# Sculpting an antibody Fv against an XRE family transcriptional regulator

The target is an XRE family transcriptional regulator from Enterobacterales, possibly a single domain of it: MLKSSEVKLAKIIADLAIFLEFTSEELLDPDAAVEAMEQVAAELQLLDDEERSNLANIFIDLSNEYEGDKSEYVRDLPESLGLI

The starting binder is an antibody Fv: VH: EVQLVESGGGLVQPGGSLRLSCAASGFTRGGIWMNWVRQAPGKGLEWVANIHALGGKTYYVDSVRGRFTISRDNAKNSLYLQMNSLRAEDTAVYYCARLTYERDGGERRRRDYWGQGTLVTVSS VL: DIQMTQSPSTLSASVGDRVTITCRASQSVIFYLAWYQQKPRKAPKLLIYKADELQSGVPSRFSGSGSGTEFTLTISSLQPDDFATYYCQQYYALPRTFGGGTKVEIK

Co-folded model of the target and the binder:
């Protein structure tokens, strides 16, 4: 059962991840962006198997709310973040 | 050019230890999972262990848990498998493999890179 | 663990034939299914990921389909270069698991 708060938190994570991935290198240091993503991934990898699966499914569903490269990026977040 | 090169295989007695290394060159950012996969002579593929490029959590197939340790050294761009308490059934070619997401002609693609494999033989 | 059952184990076909290999998972893997080709004494080569996404450089005669628990690799017109062993692999759950393989022999 998916809770509304879990979906909202996942969308916040997806939107922040998009910002880190798609912001130009002139505005955002790529090394700082990678370090931020490492911290996010490290925390999410502490979730148990069921929690990681649930979050992965939420990202897959959320990907339909984005277009083009952003949609593909969100669909790939389960692997990129180590959930799957 | 991306390359993965395994080393450290050989002949060892049951109960012995080996350390496999996988040196990577030509990689850029974008790594996901780093893996060891093995194949016993005349048999199929078996995933052994992985470690994520971010976060560093490790996972093992049950038959090696507690005996094998996967690790990485990002500064040396290297992956390792420490194999202790080796058994005859661990005899196999061991491959290292890396998964990445890369842009290729404007498209985001999942890619697998594999080494040539290194043979481990556990025999009296 | 998620068991992957692959069939057939061996398949004989002629150049030009349509070849179909199936893979069944003991639990849903959604679309986290890859197909690999392996030739003797070589590392596996990725053909298909996400059940139906063709890897760059793989000929278009290869295609994948399915979701959940049942998946298919199809070679629309078998070529001499396609003699190999094919494996499916789920990457939804840990441990990752492979099917038992399908050896495709060209008559």
């Amino acid at each position: 059962m998916l809770k509304s708060s879990e979906v909202k938190l996942a969308k916040i994570i997806a939107d922040l991840a998009i910002f880190l991935e798609f912001t130009s290198e002139e505005l955002l240091d790529p090394d700082a962006a990678v370090e931020a993503m490492e911290q996010v991934a490290a925390e999410l990898q502490l979730l148990d198997d069921e929690e990681r699966s649930n979050l992965a499914n939420i990202f897959i569903d959320l990907s339909n709310e984005y277009e083009g490269d952003k949609s593909e990026y969100v669909r790939d977040l389960p692997e990129s973040l180590g959930l799957i | 050019e991306v390359q993965l090169v395994e080393s450290g295989g050989g002949l060892v007695q049951p109960g012995g230890s080996l350390r496999l290394s996988c040196a990577a060159s030509g990689f850029t950012r974008g790594g996901i999972w780093m893996n060891w996969v093995r194949q016993a002579p005349g048999k199929g593929l078996e995933w052994v262990a992985n470690i994520h490029a971010l976060g560093g959590k490790t996972y093992y197939v049950d038959s090696v848990r507690g005996r094998f340790t996967i690790s990485r050294d990002n500064a040396k761009n290297s992956l390792y498998l420490q194999m202790n308490s080796l058994r005859a059934e661990d005899t196999a070619v061991y491959y290292c493999a890396r998964l990445t997401y890369e842009r290729d002609g404007g498209e985001r693609r999942r890619r697998d890179y594999w080494g040539q494999g290194t043979l481990v033989t556990v025999s009296s | 663990d998620i068991q992957m059952t692959q069939s057939p184990s061996t398949l004989s076909a002629s150049v030009g034939d349509r070849v179909t290999i199936t893979c069944r998972a003991s639990q849903s893997v959604i679309f986290y299914l890859a197909w690999y080709q392996q030739k003797p004494r070589k590392a596996p080569k990725l053909l298909i990921y996400k059940a139906d996404e063709l890897q760059s450089g793989v000929p278009s005669r290869f295609s994948g389909s399915g979701s959940g628990t049942e998946f298919t690799l199809t070679i629309s017109s078998l070529q001499p270069d396609d003699f190999a062993t094919y494996y499916c692999q789920q990457y939804y759950a840990l441990p990752r698991t492979f099917g038992g393989g399908t050896k495709v022999e060209i008559k």

The site is largely helical and rich in acidic residues. In the starting design, CDR-H3 faces the target's D69, Y73, D76 and E79, while CDR-H2 reaches across E38, A41 and Q45. The VL loops meet S53, I60 and R75, and both chains gather around the target's C-terminal residue, I84.

Binder residues carry a VH or VL label and are numbered sequentially along each chain; unlabelled residues belong to the target. Every structure here is computed, and every effect on binding is a judgement drawn from how a structure predictor rated the interface, with nothing measured.

## VH K57→A

Replacing VH K57 with alanine gives a variant that outperforms the starting design in silico. The CDR-H2 lysine lies against Q45, but it also brings its positive charge close to R52. Alanine keeps the Q45 contact and adds a backbone hydrogen bond to it, while VH L54 loses its own. Relief from charge repulsion is the likely benefit. This variant becomes the running best.

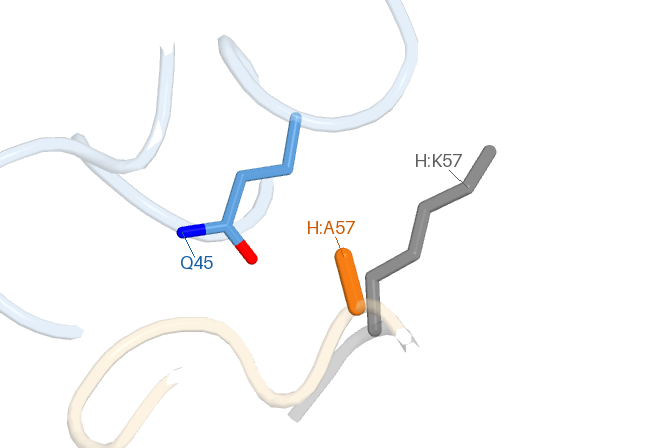
VH K57→A beside Q45, with the old side chain in gray, the new one in orange and target residues in blue. Each close-up shows one of several predicted models, with close polar atoms joined by dashes; the text counts only contacts that most of the models share.

## VH G56→D, VL I30→T and VL F31→K

Together, VH G56→D, VL I30→T and VL F31→K underperform the running best by a wide margin in silico. In CDR-H2, the aspartate only grazes Q45, where glycine made a backbone hydrogen bond, and VH H52 loses its bond to Q45 too. In CDR-L1, VL F31 had rested against I60 and R75, with VL I30 brushing N57 and I60. Neither replacement holds on to the target. Lysine seems a poor match for a hydrophobic spot beside an arginine, but the blame cannot be divided among the three.

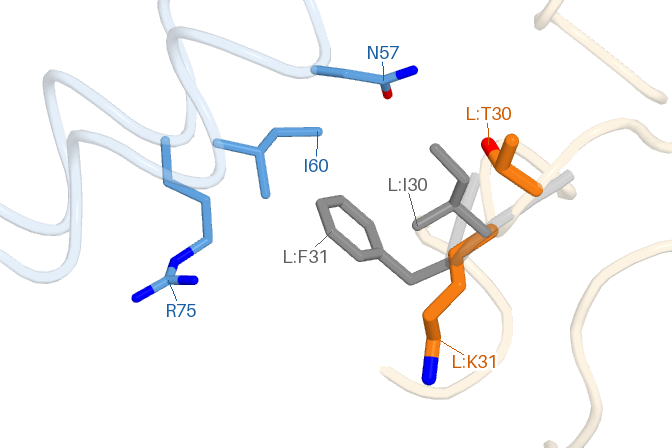
VL F31→K and VL I30→T, shown with N57, I60 and R75.

## VH G55→D, VH A57→G and VL Y92→D

The variant carrying VH G55→D, VH A57→G and VL Y92→D also underperforms heavily in silico. The new CDR-H2 aspartate presses against A41, A42 and Q45, which glycine only skimmed, while VH G57 gives up alanine's hydrogen bond to Q45. In CDR-L3, VL D92 loses tyrosine's bond to S53 and most of its contact with I84.

Elsewhere, VH W33 comes away from G82 and I84, and VH H52 stops bonding to Q45. New contacts appear, including a hydrogen bond from VH Y59 to Q45, but evidently do not compensate.

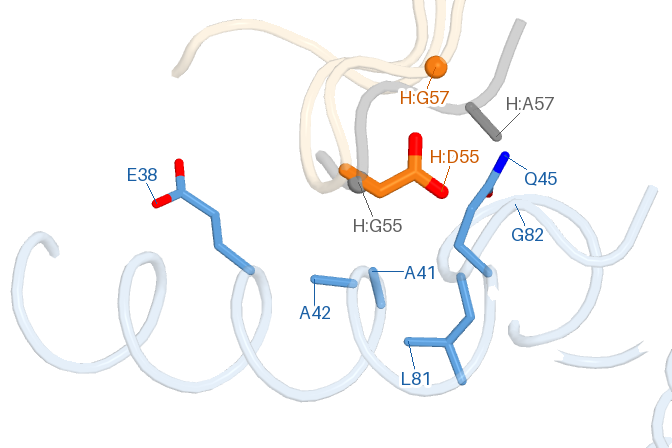
VH G55→D and VH A57→G, shown with E38, A41, A42, Q45, L81 and G82.

## VH H52→N, VH G106→N and VL Y32→I

Combining VH H52→N, VH G106→N and VL Y32→I produces a variant that badly underperforms in silico. It cannot be placed reliably on the target, so only the old contacts offer clues. VH H52 bridges two parts of the site, hydrogen bonding to Q45 and to the backbone of E79 and G82 while nestling against L81. VL Y32 covers I60 and I84, and VH G106 merely brushes D69. Removing two well-connected rings is a plausible cause, though no substitution is isolated.

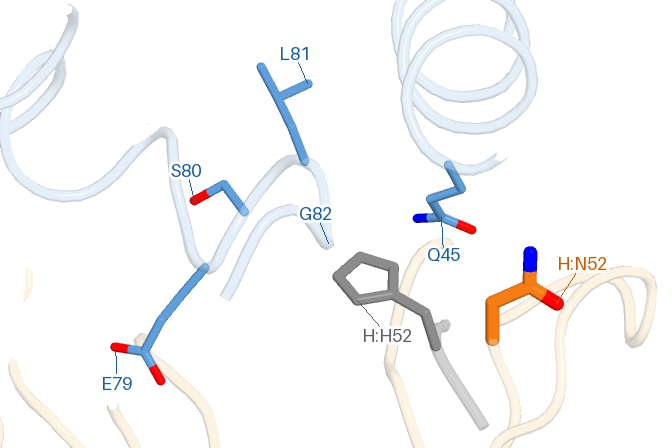
VH H52→N overlaid on the earlier design's pose, with Q45, E79, S80, L81 and G82.

## VH Y101→D

On its own, VH Y101→D sharply underperforms the running best in silico. This CDR-H3 tyrosine lies against D76 and E79 and hydrogen bonds to both. With aspartate there, the prediction settles on no dependable arrangement. The substitution removes a ring and a hydrogen bond donor and puts a negative charge beside two carboxylates, all of which probably count against it.

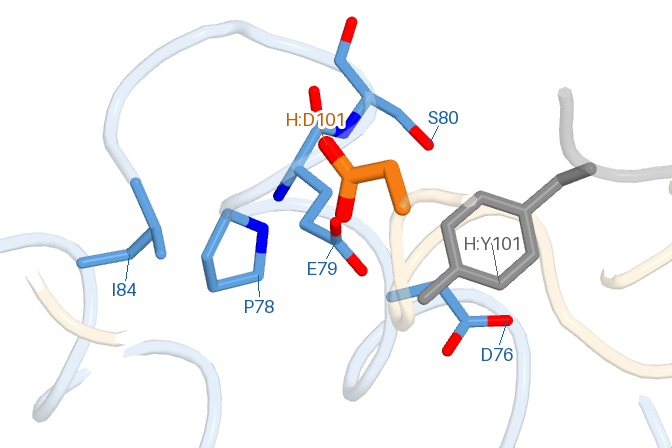
VH Y101→D overlaid on the earlier design's pose, with D76, P78, E79, S80 and I84.

## VH H52→K, VH Y59→R and VL Y91→H

With VH H52→K, VH Y59→R and VL Y91→H, the Fv underperforms severely in silico, and its position on the target is uncertain. The histidine's network around Q45 and G82 is again at stake. VH Y59 had been hydrogen bonding to R52, which an arginine might repel, and VL Y91 had been lying against E79. Any of these changes could contribute.

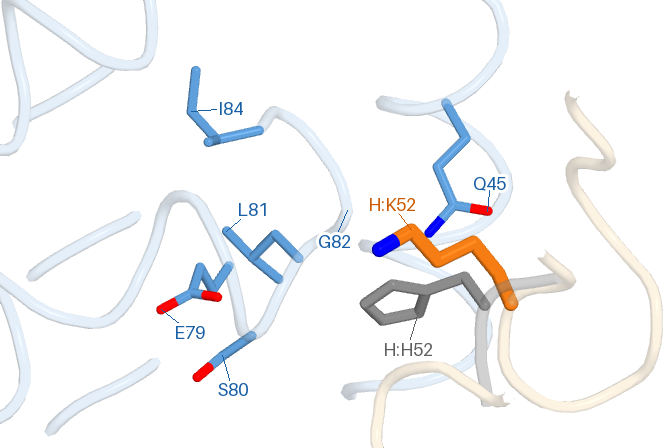
VH H52→K overlaid on the earlier design's pose, with Q45, E79, S80, L81, G82 and I84.

## VL Y92→D

Made alone, VL Y92→D greatly underperforms the running best in silico. Tyrosine spans two features, bonding to S53 and covering the hydrophobic I84. Aspartate loses the bond and retains only a glancing contact with I84, probably because it is too short and too polar for the job. This substitution could have been enough to sink the earlier triple variant that contained it.

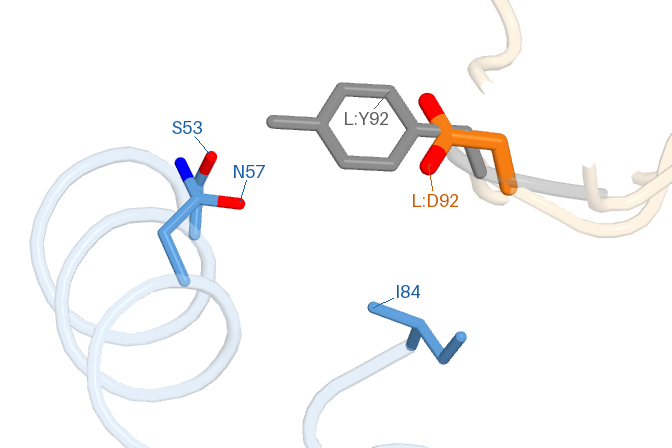
VL Y92→D, shown with S53, N57 and I84.

## VH R108→L, VL F31→Y and VL Y92→K

The set of VH R108→L, VL F31→Y and VL Y92→K underperforms by a large margin in silico and yields no trustworthy model of the complex. VH R108 had leaned on Y73 and formed a salt bridge with D76, which leucine cannot make. VL F31→Y keeps a ring at the position facing I60 and R75, whereas VL Y92→K removes the one beside I84. The lost charge and lost ring are both suspects.

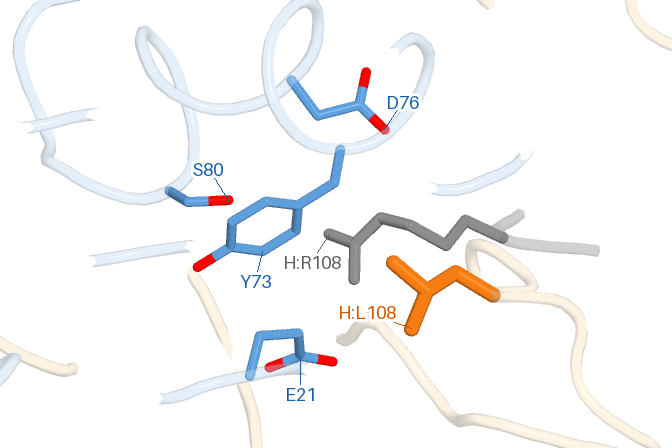
VH R108→L, shown with E21, Y73, D76 and S80.

## VH Y101→V

Valine in place of VH Y101 strongly underperforms in silico. It makes no lasting contact with the target, so the hydrogen bonds to D76 and E79 disappear. VH R110 also stops lying against E79, and CDR-H2 loses some contact with A41 and Q45, although VH L54 regains its backbone bond. Since valine is uncharged, avoiding repulsion is apparently not enough here: the side chain seems to need reach and a donor group.

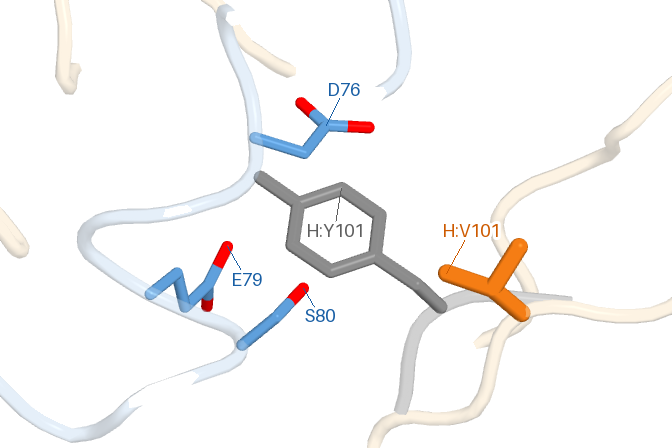
VH Y101→V, shown with D76, E79 and S80.

## VH Y101→H

Histidine in place of VH Y101 outperforms the running best in silico. Its ring still rests against D76, and its hydrogen bonds now go to E79 and S80. VH R108 gains contact with E72, while VH L54 slips off A41. Like tyrosine, and unlike aspartate or valine, histidine offers a flat ring that can donate hydrogen bonds, and its geometry may suit this spot better. The new running best carries VH K57→A and VH Y101→H.

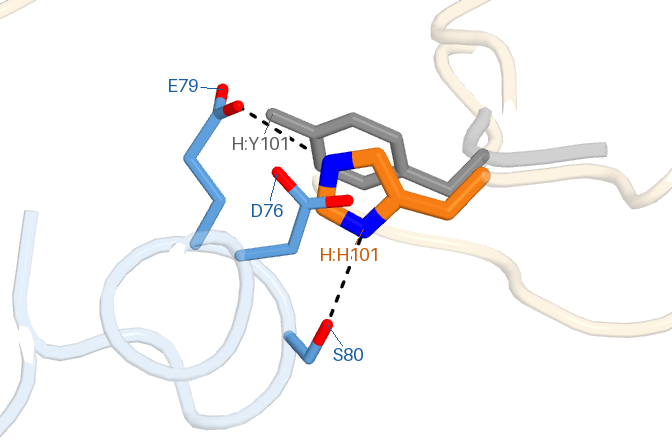
VH Y101→H, shown with D76, E79 and S80.

## VH G31→V, VH E107→R and VL E53→D

Adding VH G31→V, VH E107→R and VL E53→D creates a variant that outperforms the running best in silico. In CDR-H3, VH R107 forms a salt bridge with E72, where glutamate had no stable partner. VH H101 settles against E79, though VH R108 loses its salt bridge to D76.

The CDR-H1 and CDR-L2 positions make no consistent target contact before or after. Reversing a charge near an acidic surface is the most natural explanation, but it is not tested alone. All three substitutions are carried forward.

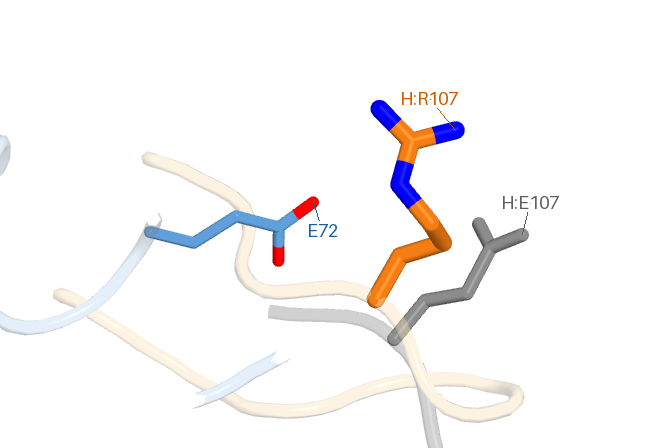
VH E107→R, shown with E72.

## VH G55→R, VH R110→N and VL Y92→I

In silico, the variant with VH G55→R, VH R110→N and VL Y92→I falls far short of the running best, with no reliable placement on the target. VH R110 had both lain against E79 and formed a salt bridge with it, a pairing that neutral asparagine cannot reproduce. Isoleucine cannot make VL Y92's hydrogen bond to S53, and arginine adds bulk where VH G55 skims the helix around A41 and A42. Their separate effects are unknown.

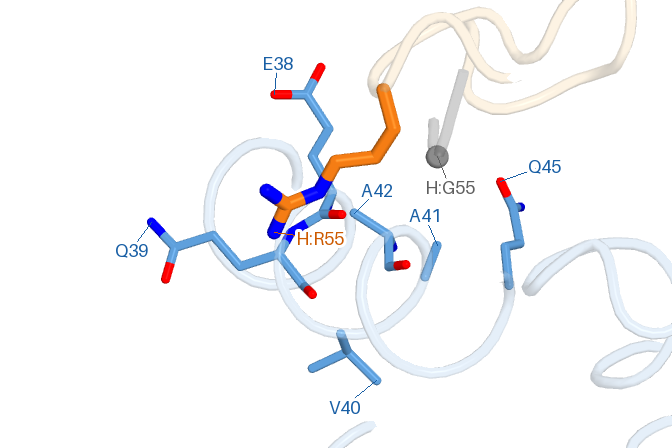
VH G55→R overlaid on the earlier design's pose, with E38, Q39, V40, A41, A42 and Q45.

## VH T100→V

VH T100→V performs about level with the running best in silico. Although this CDR-H3 position adjoins VH H101, neither threonine nor the similarly shaped valine engages the target consistently, which fits the neutral result. Threonine stays.

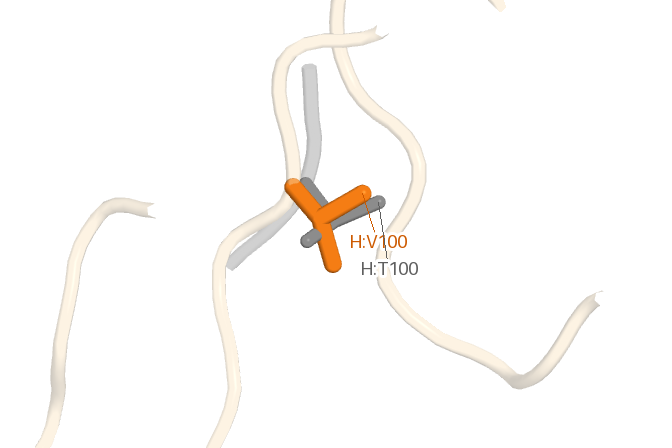
VH T100→V, with no target residue close enough to be drawn.

## VH L54→E

Changing VH L54 to glutamate makes the design underperform drastically in silico. Both side chains lie against E38, so the contact persists, but it now brings two acidic residues together. Repulsion is a reasonable inference. Farther away, VL Y92 loses contact with I84, and the return of the salt bridge between VH R108 and D76 does not rescue the variant.

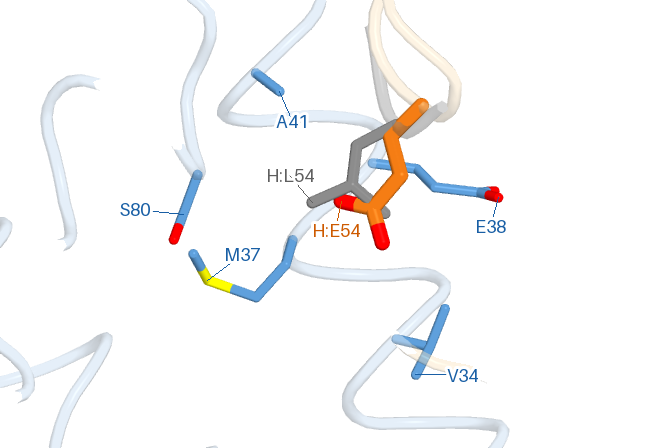
VH L54→E, shown with V34, M37, E38, A41 and S80.

## VL Y91→L

VL Y91→L underperforms the running best in silico. The CDR-L3 tyrosine sits against E79, whereas leucine leaves it and only brushes I84. E79 picks up new partners in VL Y49 and VL K50, but VH H101 loses its hydrogen bonds to E79 and S80, and VH R103 its salt bridge to D69. The tyrosine may help hold E79 where CDR-H3 can use it.

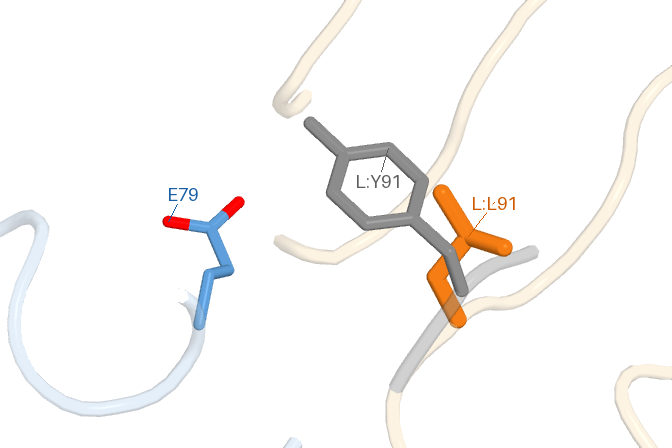
VL Y91→L, shown with E79.

## VH G55→D

By itself, VH G55→D substantially underperforms in silico, landing far below the running best. Aspartate makes fuller contact with A41 and Q45 than glycine does, yet VH G56 and VH A57 both lose their backbone hydrogen bonds to Q45, and VH W33 lifts off G82. A side chain here probably pushes the loop out of position, and a negative charge near E38 may add to the cost. That fits the poor showing of both combinations that replaced this glycine.

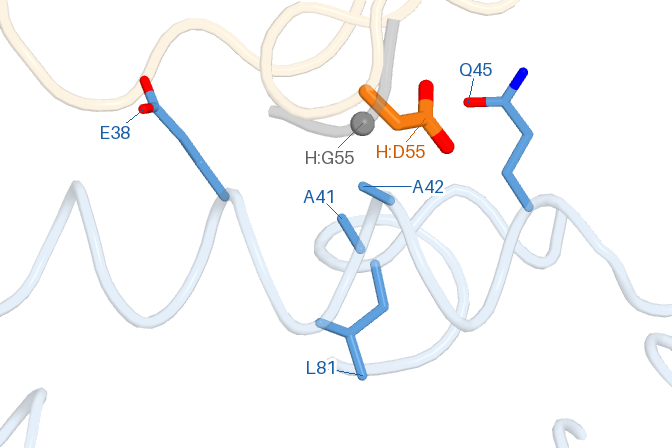
VH G55→D, shown with E38, A41, A42, Q45 and L81.

## The final design and what this target wants

The best design overall carries VH G31→V, VH K57→A, VH Y101→H, VH E107→R and VL E53→D. It far outperforms the starting design in silico, and its interface is predicted with confidence.

Its sequence is: VH: EVQLVESGGGLVQPGGSLRLSCAASGFTRGVIWMNWVRQAPGKGLEWVANIHALGGATYYVDSVRGRFTISRDNAKNSLYLQMNSLRAEDTAVYYCARLTHERDGGRRRRRDYWGQGTLVTVSS VL: DIQMTQSPSTLSASVGDRVTITCRASQSVIFYLAWYQQKPRKAPKLLIYKADDLQSGVPSRFSGSGSGTEFTLTISSLQPDDFATYYCQQYYALPRTFGGGTKVEIK

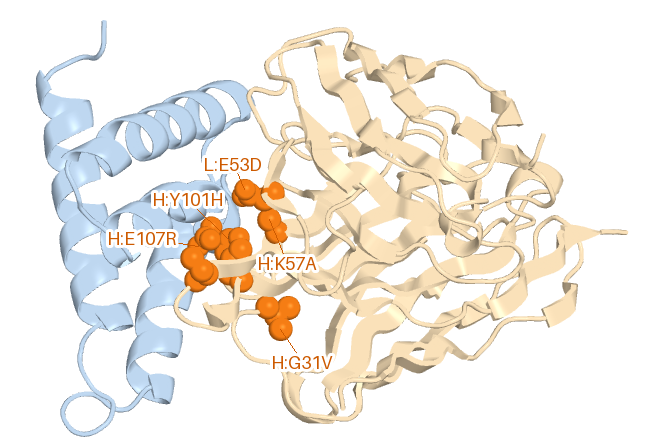
The whole final complex, with the target in pale blue, the binder in pale orange and side chains that differ from the start as orange spheres.

Along the target's acidic face, the predictions favor positive charges and hydrogen bond donors. In the final model, VH R103 pairs with D69, VH R107 with E72, VH R108 with E21, VH R110 with E79, VH R29 with E25 and VL K50 with D76. VH position 101 does best with a donor-bearing ring, histidine ahead of tyrosine.

Around Q45, they favor a compact CDR-H2, with glycine at VH 55, alanine at VH 57 and room for backbone hydrogen bonds. Leucine suits VH 54 better than glutamate, and every favored design keeps VH H52 bridging Q45 and the target's C-terminal stretch.

Aromatic side chains carry much of the rest: VH W33, VL Y32 and VL Y92 surround I84, VL F31 covers I60, and VL Y91 supports E79. Single substitutions back the tyrosines at VL 91 and 92, while the case for the other rings rests on modelled contacts or combined changes.

The predictions disfavor acidic residues at VH 54, VH 55, VH 101 and VL 92, a positive charge close to R52, and aliphatic replacements for the rings beside E79.